Changing a nanobody against a bacterial XRE family transcriptional regulator

Target sequence: MTAEPEERAEAQSTERNHGPQPIAALLERHGLKPSQLVEASGEQLTHKMVARAVKGRELTANVRGKVLRALNAASGESYAERDLFTYTPRS

Starting nanobody, numbered sequentially rather than by an antibody scheme: QVQLVESGGGLVQPGGRLRLSCAASGFTGIFGRMQWYRQSPGTERELVAAIRGIFGRTDYGDSVKGRFTISRDNAKTTVYLEMNSLKPEDTATYYCSADWLGKTYWGRGTQVTVSS

Structure prediction before any mutation:
Amino acid sequence: MTAEPEERAEAQSTERNHGPQPIAALLERHGLKPSQLVEASGEQLTHKMVARAVKGRELTANVRGKVLRALNAASGESYAERDLFTYTPRS
Amino acid sequence: QVQLVESGGGLVQPGGRLRLSCAASGFTGIFGRMQWYRQSPGTERELVAAIRGIFGRTDYGDSVKGRFTISRDNAKTTVYLEMNSLKPEDTATYYCSADWLGKTYWGRGTQVTVSS
């Protein structure tokens, strides 16, 4: 049997999952909690978006940008998207 | 619309002090890099002080270290520069700068003149 119904539904309901992402290590390096990215964000960034970023659920370009800007604001650094994420999203 | 407005400049004697303010209107937060630069005619703009990140890390130019202090009030979205032991060489236009949502913004500047 290929996929169970639950596994197929999860795959159909989410975009690709790339596993843990480099942003997780950056948060640890800076002593930052996900909630502090939300706090530092100047735009609509949610806790769920940050959790997805860390776990590797594929994000849209818009959400990746929000996460990047929040991390740079919170850490005070100038990271690029490739420092946070390993993937190029499928359209 | 977003805007940085500096205030607090003026004429002061050597050894005096001034406090500059930078009001960041339209910004929803100032945790990114906030900076003071200064420029005298015929010179390049130089970094004076910076404060950045949620933990408020600070950096200072060598010529002002120990005399100037940068701080911020997140509730008022305002950044300050406390300038002590002012010298004639501190005479310049002082500019506030902010990195916000991936873009760098500049204020119009405030003049500081240190002269006897």
């Amino acid at each position: 049997m290929t996929a169970e119904p639950e596994e197929r539904a999860e795959a159909q309901s989410t975009e690709r999952n790339h596993g843990p992402q480099p942003i997780a290590a950056l948060l640890e390096r800076h002593g930052l909690k996900p909630s502090q990215l939300v706090e530092a964000s100047g735009e609509q960034l949610t806790h769920k978006m940050v959790a997805r970023a860390v776990k590797g659920r594929e994000l849209t370009a818009n959400v990746r940008g929000k996460v990047l800007r929040a991390l740079n604001a919170a850490s005070g650094e100038s990271y690029a998207e490739r420092d946070l994420f390993t993937y190029t999203p499928r359209s | 619309q977003v805007q940085l407005v500096e205030s607090g400049g003026g004429l002061v004697q050597p050894g005096g002090r001034l406090r500059l303010s930078c009001a960041a209107s339209g910004f929803t937060g100032i945790f990114g890099r906030m900076q003071w630069y200064r420029q005298s005619p015929g010179t390049e703009r130089e970094l004076v002080a910076a404060i950045r990140g949620i933990f408020g890390r600070t950096d200072y130019g060598d010529s002002v270290k120990g005399r100037f202090t940068i701080s911020r009030d997140n509730a008022k979205t305002t950044v300050y520069l406390e300038m002590n032991s002012l010298k004639p060489e501190d005479t310049a236009t002082y500019y506030c700068s902010a990195d916000w949502l991936g873009k760098t913004y500049w204020g119009r500047g405030t003049q500081v003149t240190v002269s006897s």

Every structure and binding outcome here is a computed prediction, not an assay result.

Step 1 takes the starting nanobody as the template and makes two CDR2 swaps, R52->S and F55->R. R52 lies against target G76 and hydrogen-bonds to its backbone, while F55 rests on target L32. With both in place, the binder appears to match the template, which is kept. It docks differently, however: S52 grazes target E77, and R55 meets target Y79, bonds to the S78 backbone and forms a salt bridge with D83. These contacts may offset those lost.

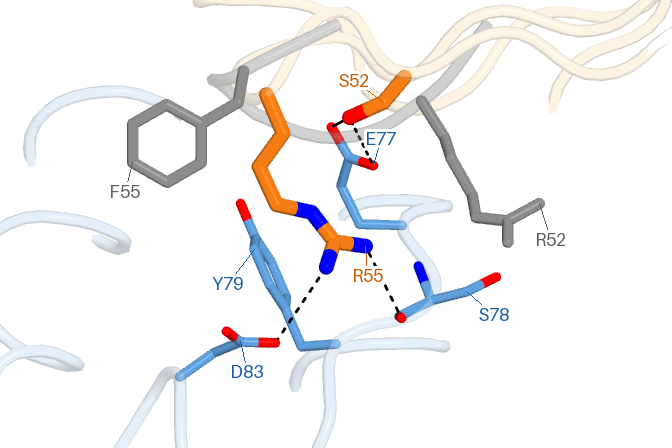
R52->S and F55->R near target E77, S78, Y79 and D83, with the old binder laid onto the new pose; old side chains are gray, new ones orange and target residues blue. The close-ups each come from a single predicted structure, whose polar contacts are dashed; some don't hold up in repeat predictions, and the text doesn't count them.

Step 2 combines F31->D in CDR1 with F55->Y, replacing the rings that touch target A40 and L32. Under these swaps, predicted affinity hardly moves, and the template stays. D31 finds no lasting partner, but Y55 hydrogen-bonds to target Q36 and the G31 backbone. Binder I30 takes over target A40, adding a backbone hydrogen bond, and binder I54 picks up target L32, so neighbors seem to compensate.

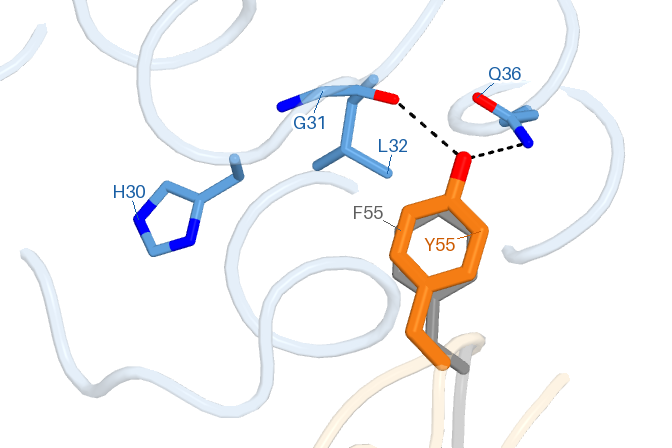
F55->Y beside target H30, G31, L32 and Q36.

Step 3 is I54->G in CDR2. The isoleucine sits against target Q36 and A74 and shares a backbone hydrogen bond with A74. The expected effect on affinity is strongly detrimental, and no reliable pose emerges. Glycine could still make the backbone bond, so the likely losses are nonpolar bulk and loop stiffness.

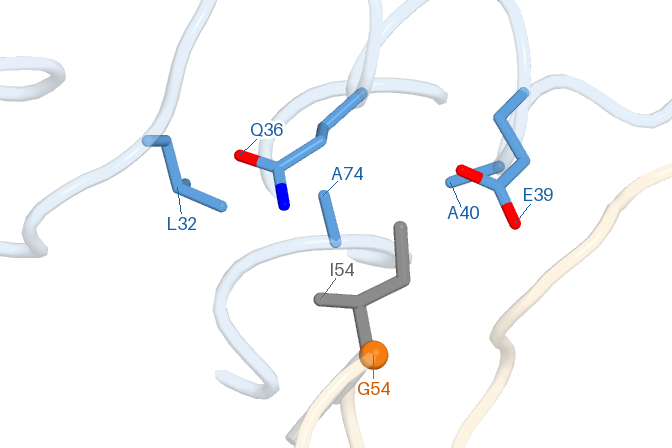
I54->G laid onto the earlier pose, near target Q36 and A74.

Step 4 pairs T28->V in CDR1 with I54->N. T28 hydrogen-bonds to the target G42 backbone, and I54 covers target Q36 and A74. Predicted binding suffers badly, with no convincing placement. Valine lacks a hydroxyl and asparagine brings a polar group to a largely nonpolar contact; either could be responsible.

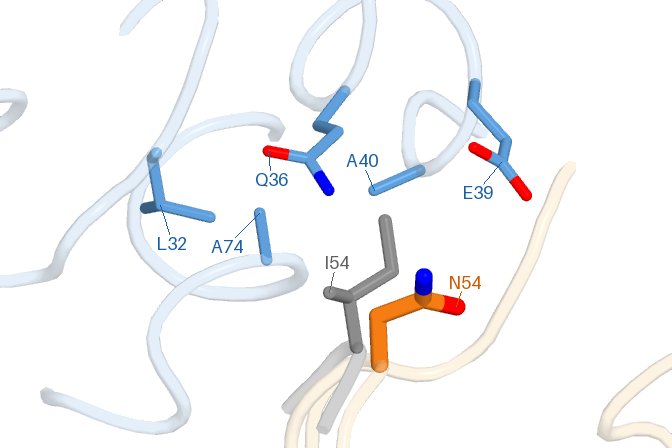
I54->N laid onto the earlier pose, near target Q36 and A74.

Step 5 makes I54->A and, in CDR3, L101->Y, where the leucine leans on target G42 and E43. Modelled binding trails the template's by a wide margin, and the pose is uncertain. Alanine may be too short to fill isoleucine's place at target Q36 and A74, which leaves the tyrosine's own effect unknown.

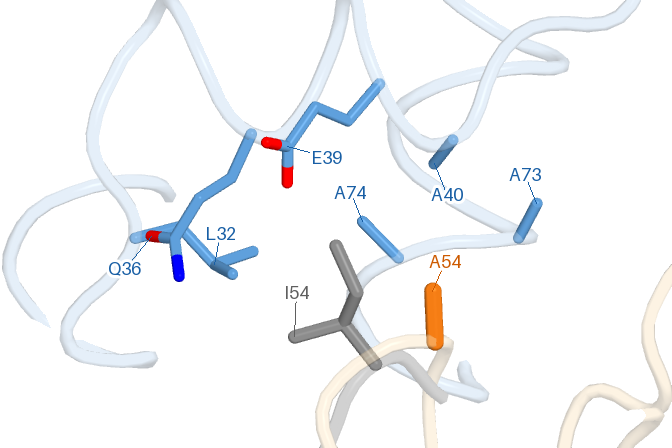
I54->A near target Q36, A40 and A74.

Step 6 swaps two CDR2 arginines, R52->N and R57->T. R52 contacts target G76, while R57 bonds to the target S75 backbone and forms a salt bridge with E77. The variant is predicted to underperform the template greatly and has no dependable pose. The shorter, neutral side chains probably cannot hold this acidic target loop, though their effects cannot be separated.

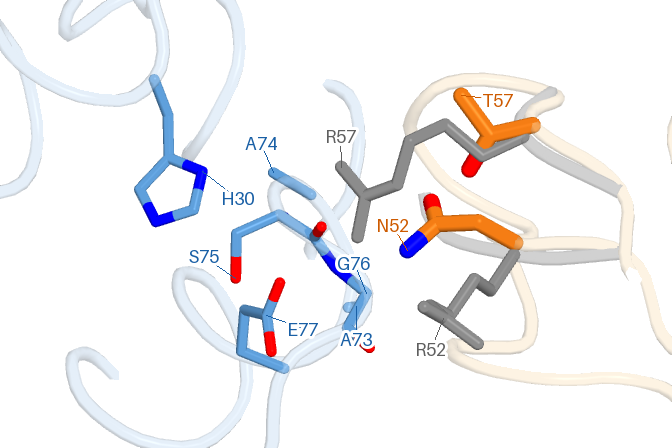
R52->N and R57->T laid onto the earlier pose, near target S75, G76 and E77.

Step 7 is G53->P, at a CDR2 glycine that skims target A73 through G76. Computed affinity moves sharply downward, and the binder finds no clear seat. Proline restricts the backbone and may distort the turn carrying binder I54.

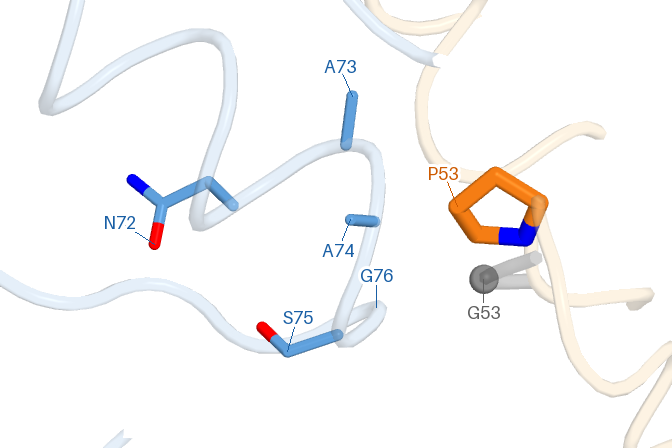
G53->P laid onto the earlier pose, near target N72 through G76.

Step 8 tries G53->D, again facing target A73 through G76. The predicted effect is very harmful, with no trustworthy pose. The close approach may leave little room for a side chain, particularly a charged one.

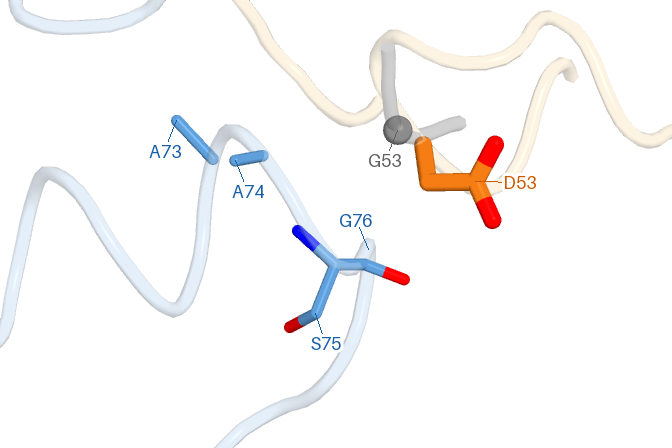
G53->D laid onto the earlier pose, near target A73 through G76.

Step 9 makes I54->K at the contact with target Q36 and A74. Modelled binding suffers heavily, and the docking is unresolved. Lysine has plenty of carbon, but its flexible chain and charged tip probably substitute poorly for a compact hydrophobic group.

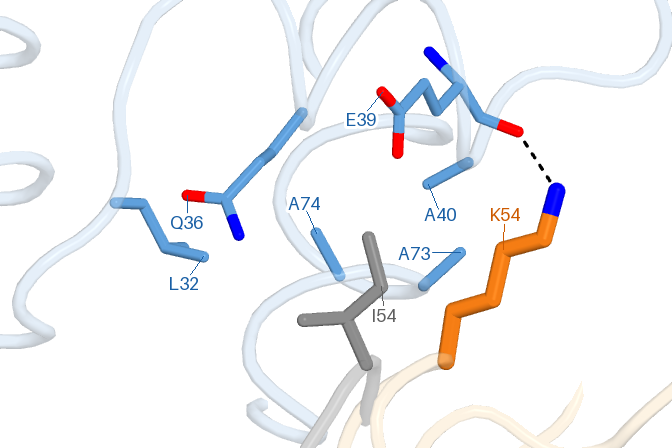
I54->K near target L32, Q36, E39 and A74.

Step 10 is G32->L in CDR1, where the glycine just brushes target A73. Predicted binding falls far behind the template's, without a credible pose. So light a contact explains little, but leucine may crowd the target helix or reshape the binder's loop.

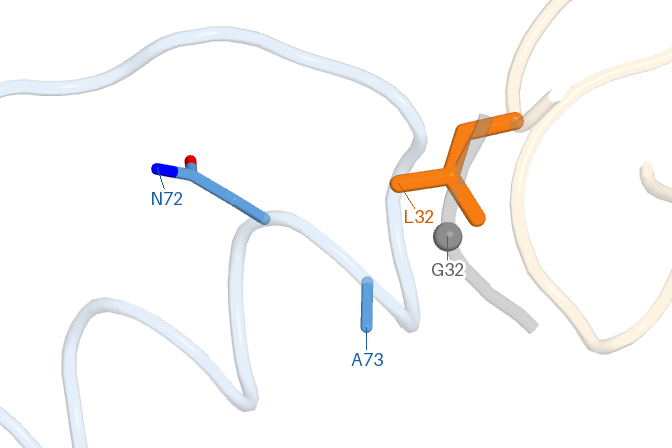
G32->L beside target N72 and A73.

Step 11 joins F31->Y and I54->T, changing the residues on target A40 and on Q36 and A74. With these in place, the binder appears to be much weaker than the template and lacks a settled pose. Threonine keeps isoleucine's branching but is smaller and more polar, a plausible cause, although the tyrosine may contribute.

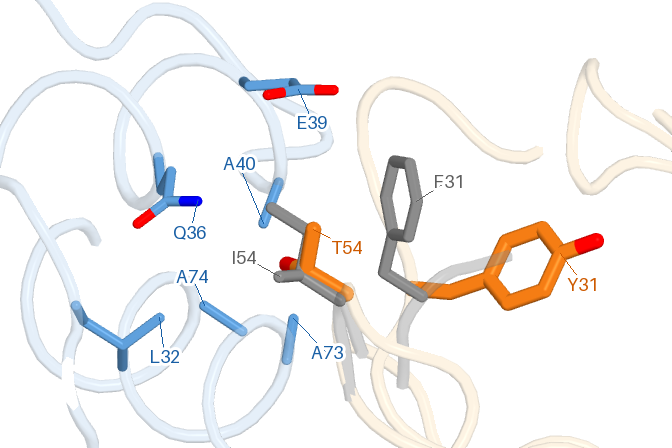
F31->Y and I54->T laid onto the earlier pose, near target Q36, A40 and A74.

Step 12 puts I54->E at the contact with target Q36 and A74. Expected affinity drops steeply, and no firm pose results. Since lysine also fares badly, the site seems to prefer a nonpolar group to either charge.

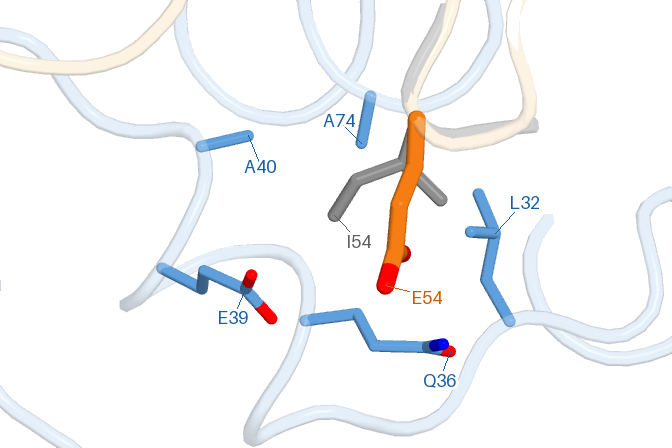
I54->E laid onto the earlier pose, near target Q36, E39 and A74.

Step 13 is F55->D, replacing the ring on target L32. The computed effect is severely detrimental, leaving the placement in doubt. A short carboxylate probably pays to shed water here while covering little of the target.

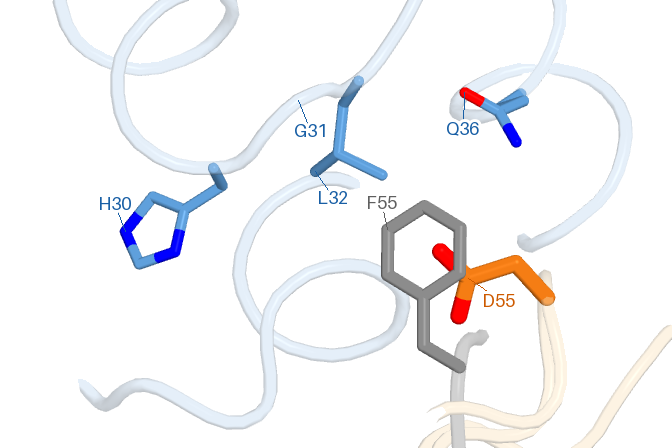
F55->D near target H30, G31, L32 and Q36.

Step 14 combines T28->V and I54->K, altering the contacts with target G42 and with Q36 and A74. Predicted binding suffers greatly, again without a reliable pose. The lysine does this alone in step 9, so little is learned about valine.

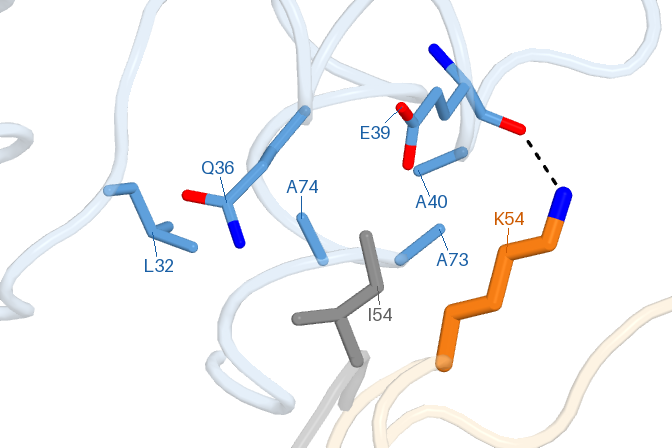
I54->K near target Q36, A40 and A74.

Step 15 makes T28->G and G32->L, at the residues that bond to target G42 and graze target A73. Modelled binding lags far behind the template's, and no pose is convincing. The leucine suffices for such a loss in step 10, so the value of T28 remains open.

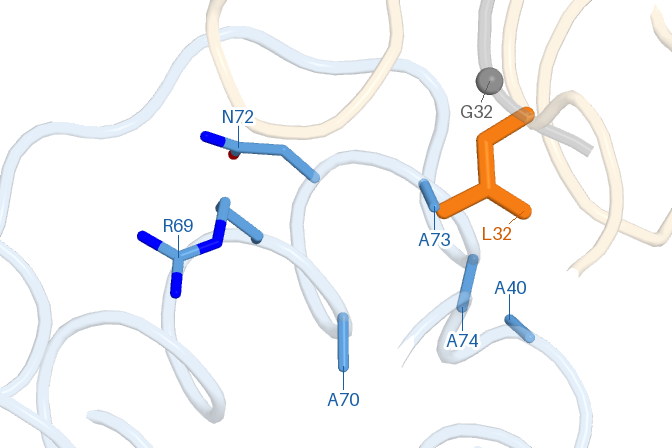
G32->L laid onto the earlier pose, near target A40, R69 and A73.

Step 16 returns to the glycine skimming target A73 through G76, with G53->N. The binder is predicted to roughly match the template, which is retained. The pose changes, and N53 has no persistent target contact. Asparagine therefore seems to be accommodated by docking another way, which does not show that it fits the original site.

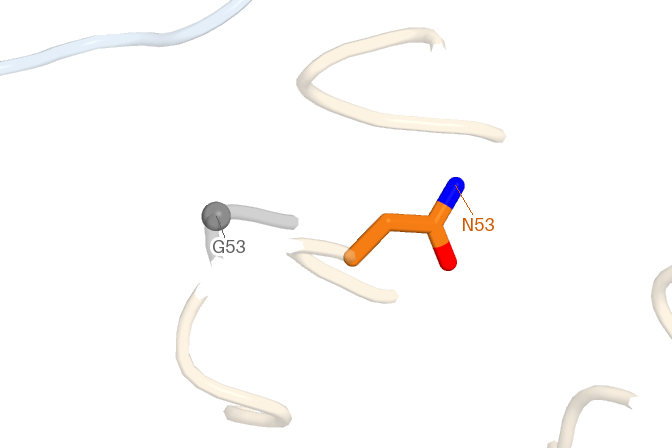
G53->N with the old binder laid onto the new pose and no target residue close enough to draw.

Step 17 tests G53->R against the same stretch, target A73 through G76. Predicted affinity moves far downward, with no dependable pose. Arginine is probably too large for the gap, though the contacts do not explain why only asparagine finds an alternative.

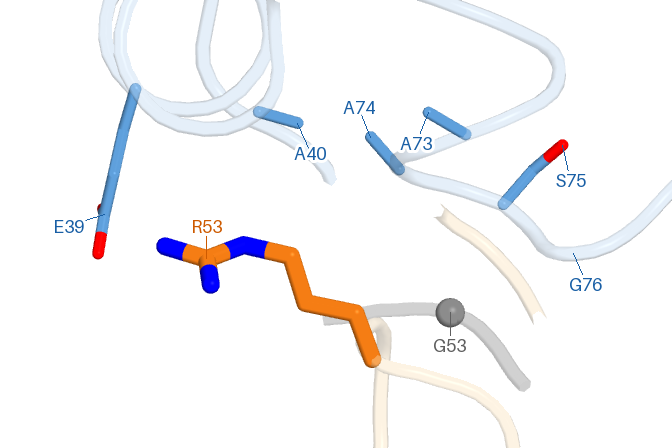
G53->R laid onto the earlier pose, near target E39, A40 and A73 through G76.

Step 18 is F55->I, exchanging the ring on target L32 for a branched side chain. The expected effect on affinity is beneficial, and this variant becomes the template. I55 only grazes target H30, but binder I30 now nestles against target A40 and A73 and forms a backbone hydrogen bond with A40. The gain may be indirect, with the change in CDR2 letting CDR1 settle closer.

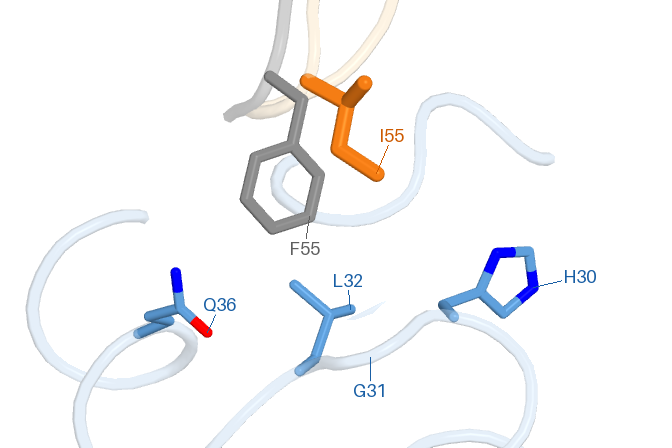
F55->I beside target H30, G31, L32 and Q36.

Step 19 makes F31->L and I55->Y. In this template, F31 only brushes target A73, and I55 lightly touches target H30. Predicted binding improves, and both swaps are carried forward. L31 has no stable contact, whereas Y55 lies against target G31 and hydrogen-bonds to its backbone and to target Q36. Binder R33 also comes to rest on target G76. Tyrosine's ring and hydroxyl plausibly suit this partly polar patch, but neither swap is isolated, and Y55 alongside D31 only tied with the start.

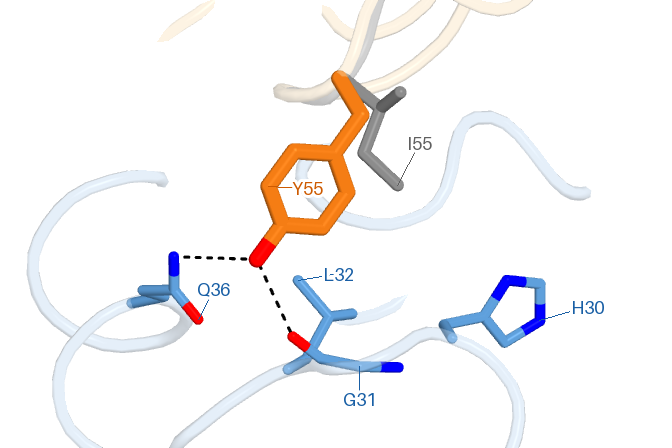
I55->Y beside target H30, G31, L32 and Q36.

The best design overall carries F31->L and F55->Y. It is predicted to bind far better than the start, with moderate confidence in its interface.

Final sequence: QVQLVESGGGLVQPGGRLRLSCAASGFTGILGRMQWYRQSPGTERELVAAIRGIYGRTDYGDSVKGRFTISRDNAKTTVYLEMNSLKPEDTATYYCSADWLGKTYWGRGTQVTVSS

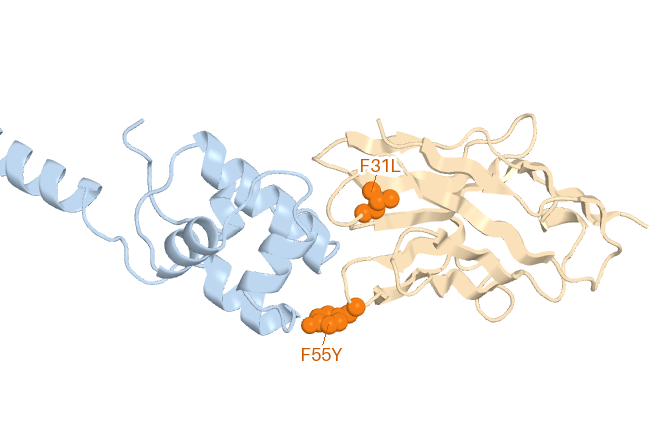
The whole final complex, with the target pale blue, the binder pale orange and side chains that differ from the start as orange spheres.

The predictions favor, above all, a branched hydrophobic side chain at binder position 54, where isoleucine meets target L32, Q36 and A74 and bonds backbone to backbone with A74. Every variant that shrinks it or makes it polar or charged is predicted to bind much worse. Beside it, the best design has tyrosine at 55, reaching target G31 and Q36; isoleucine also does well there, and aspartate is best avoided. Binder I30 supplies another nonpolar contact, on target A40 and A73, while position 31 needs no steady contact of its own.

Arginines line the target's G76 to S78 loop: binder R33 and R52 lie on G76, R33 hydrogen-bonds to S78, and R57 pairs with E77. Replacing R52 and R57 together with shorter neutral residues is disfavored. Binder T28 and L101 both meet target G42, with L101 extending to E43 and R69, though neither is tested alone. Finally, the predictions favor keeping glycine at binder positions 32 and 53, where every side chain tried either costs modelled binding or changes the pose.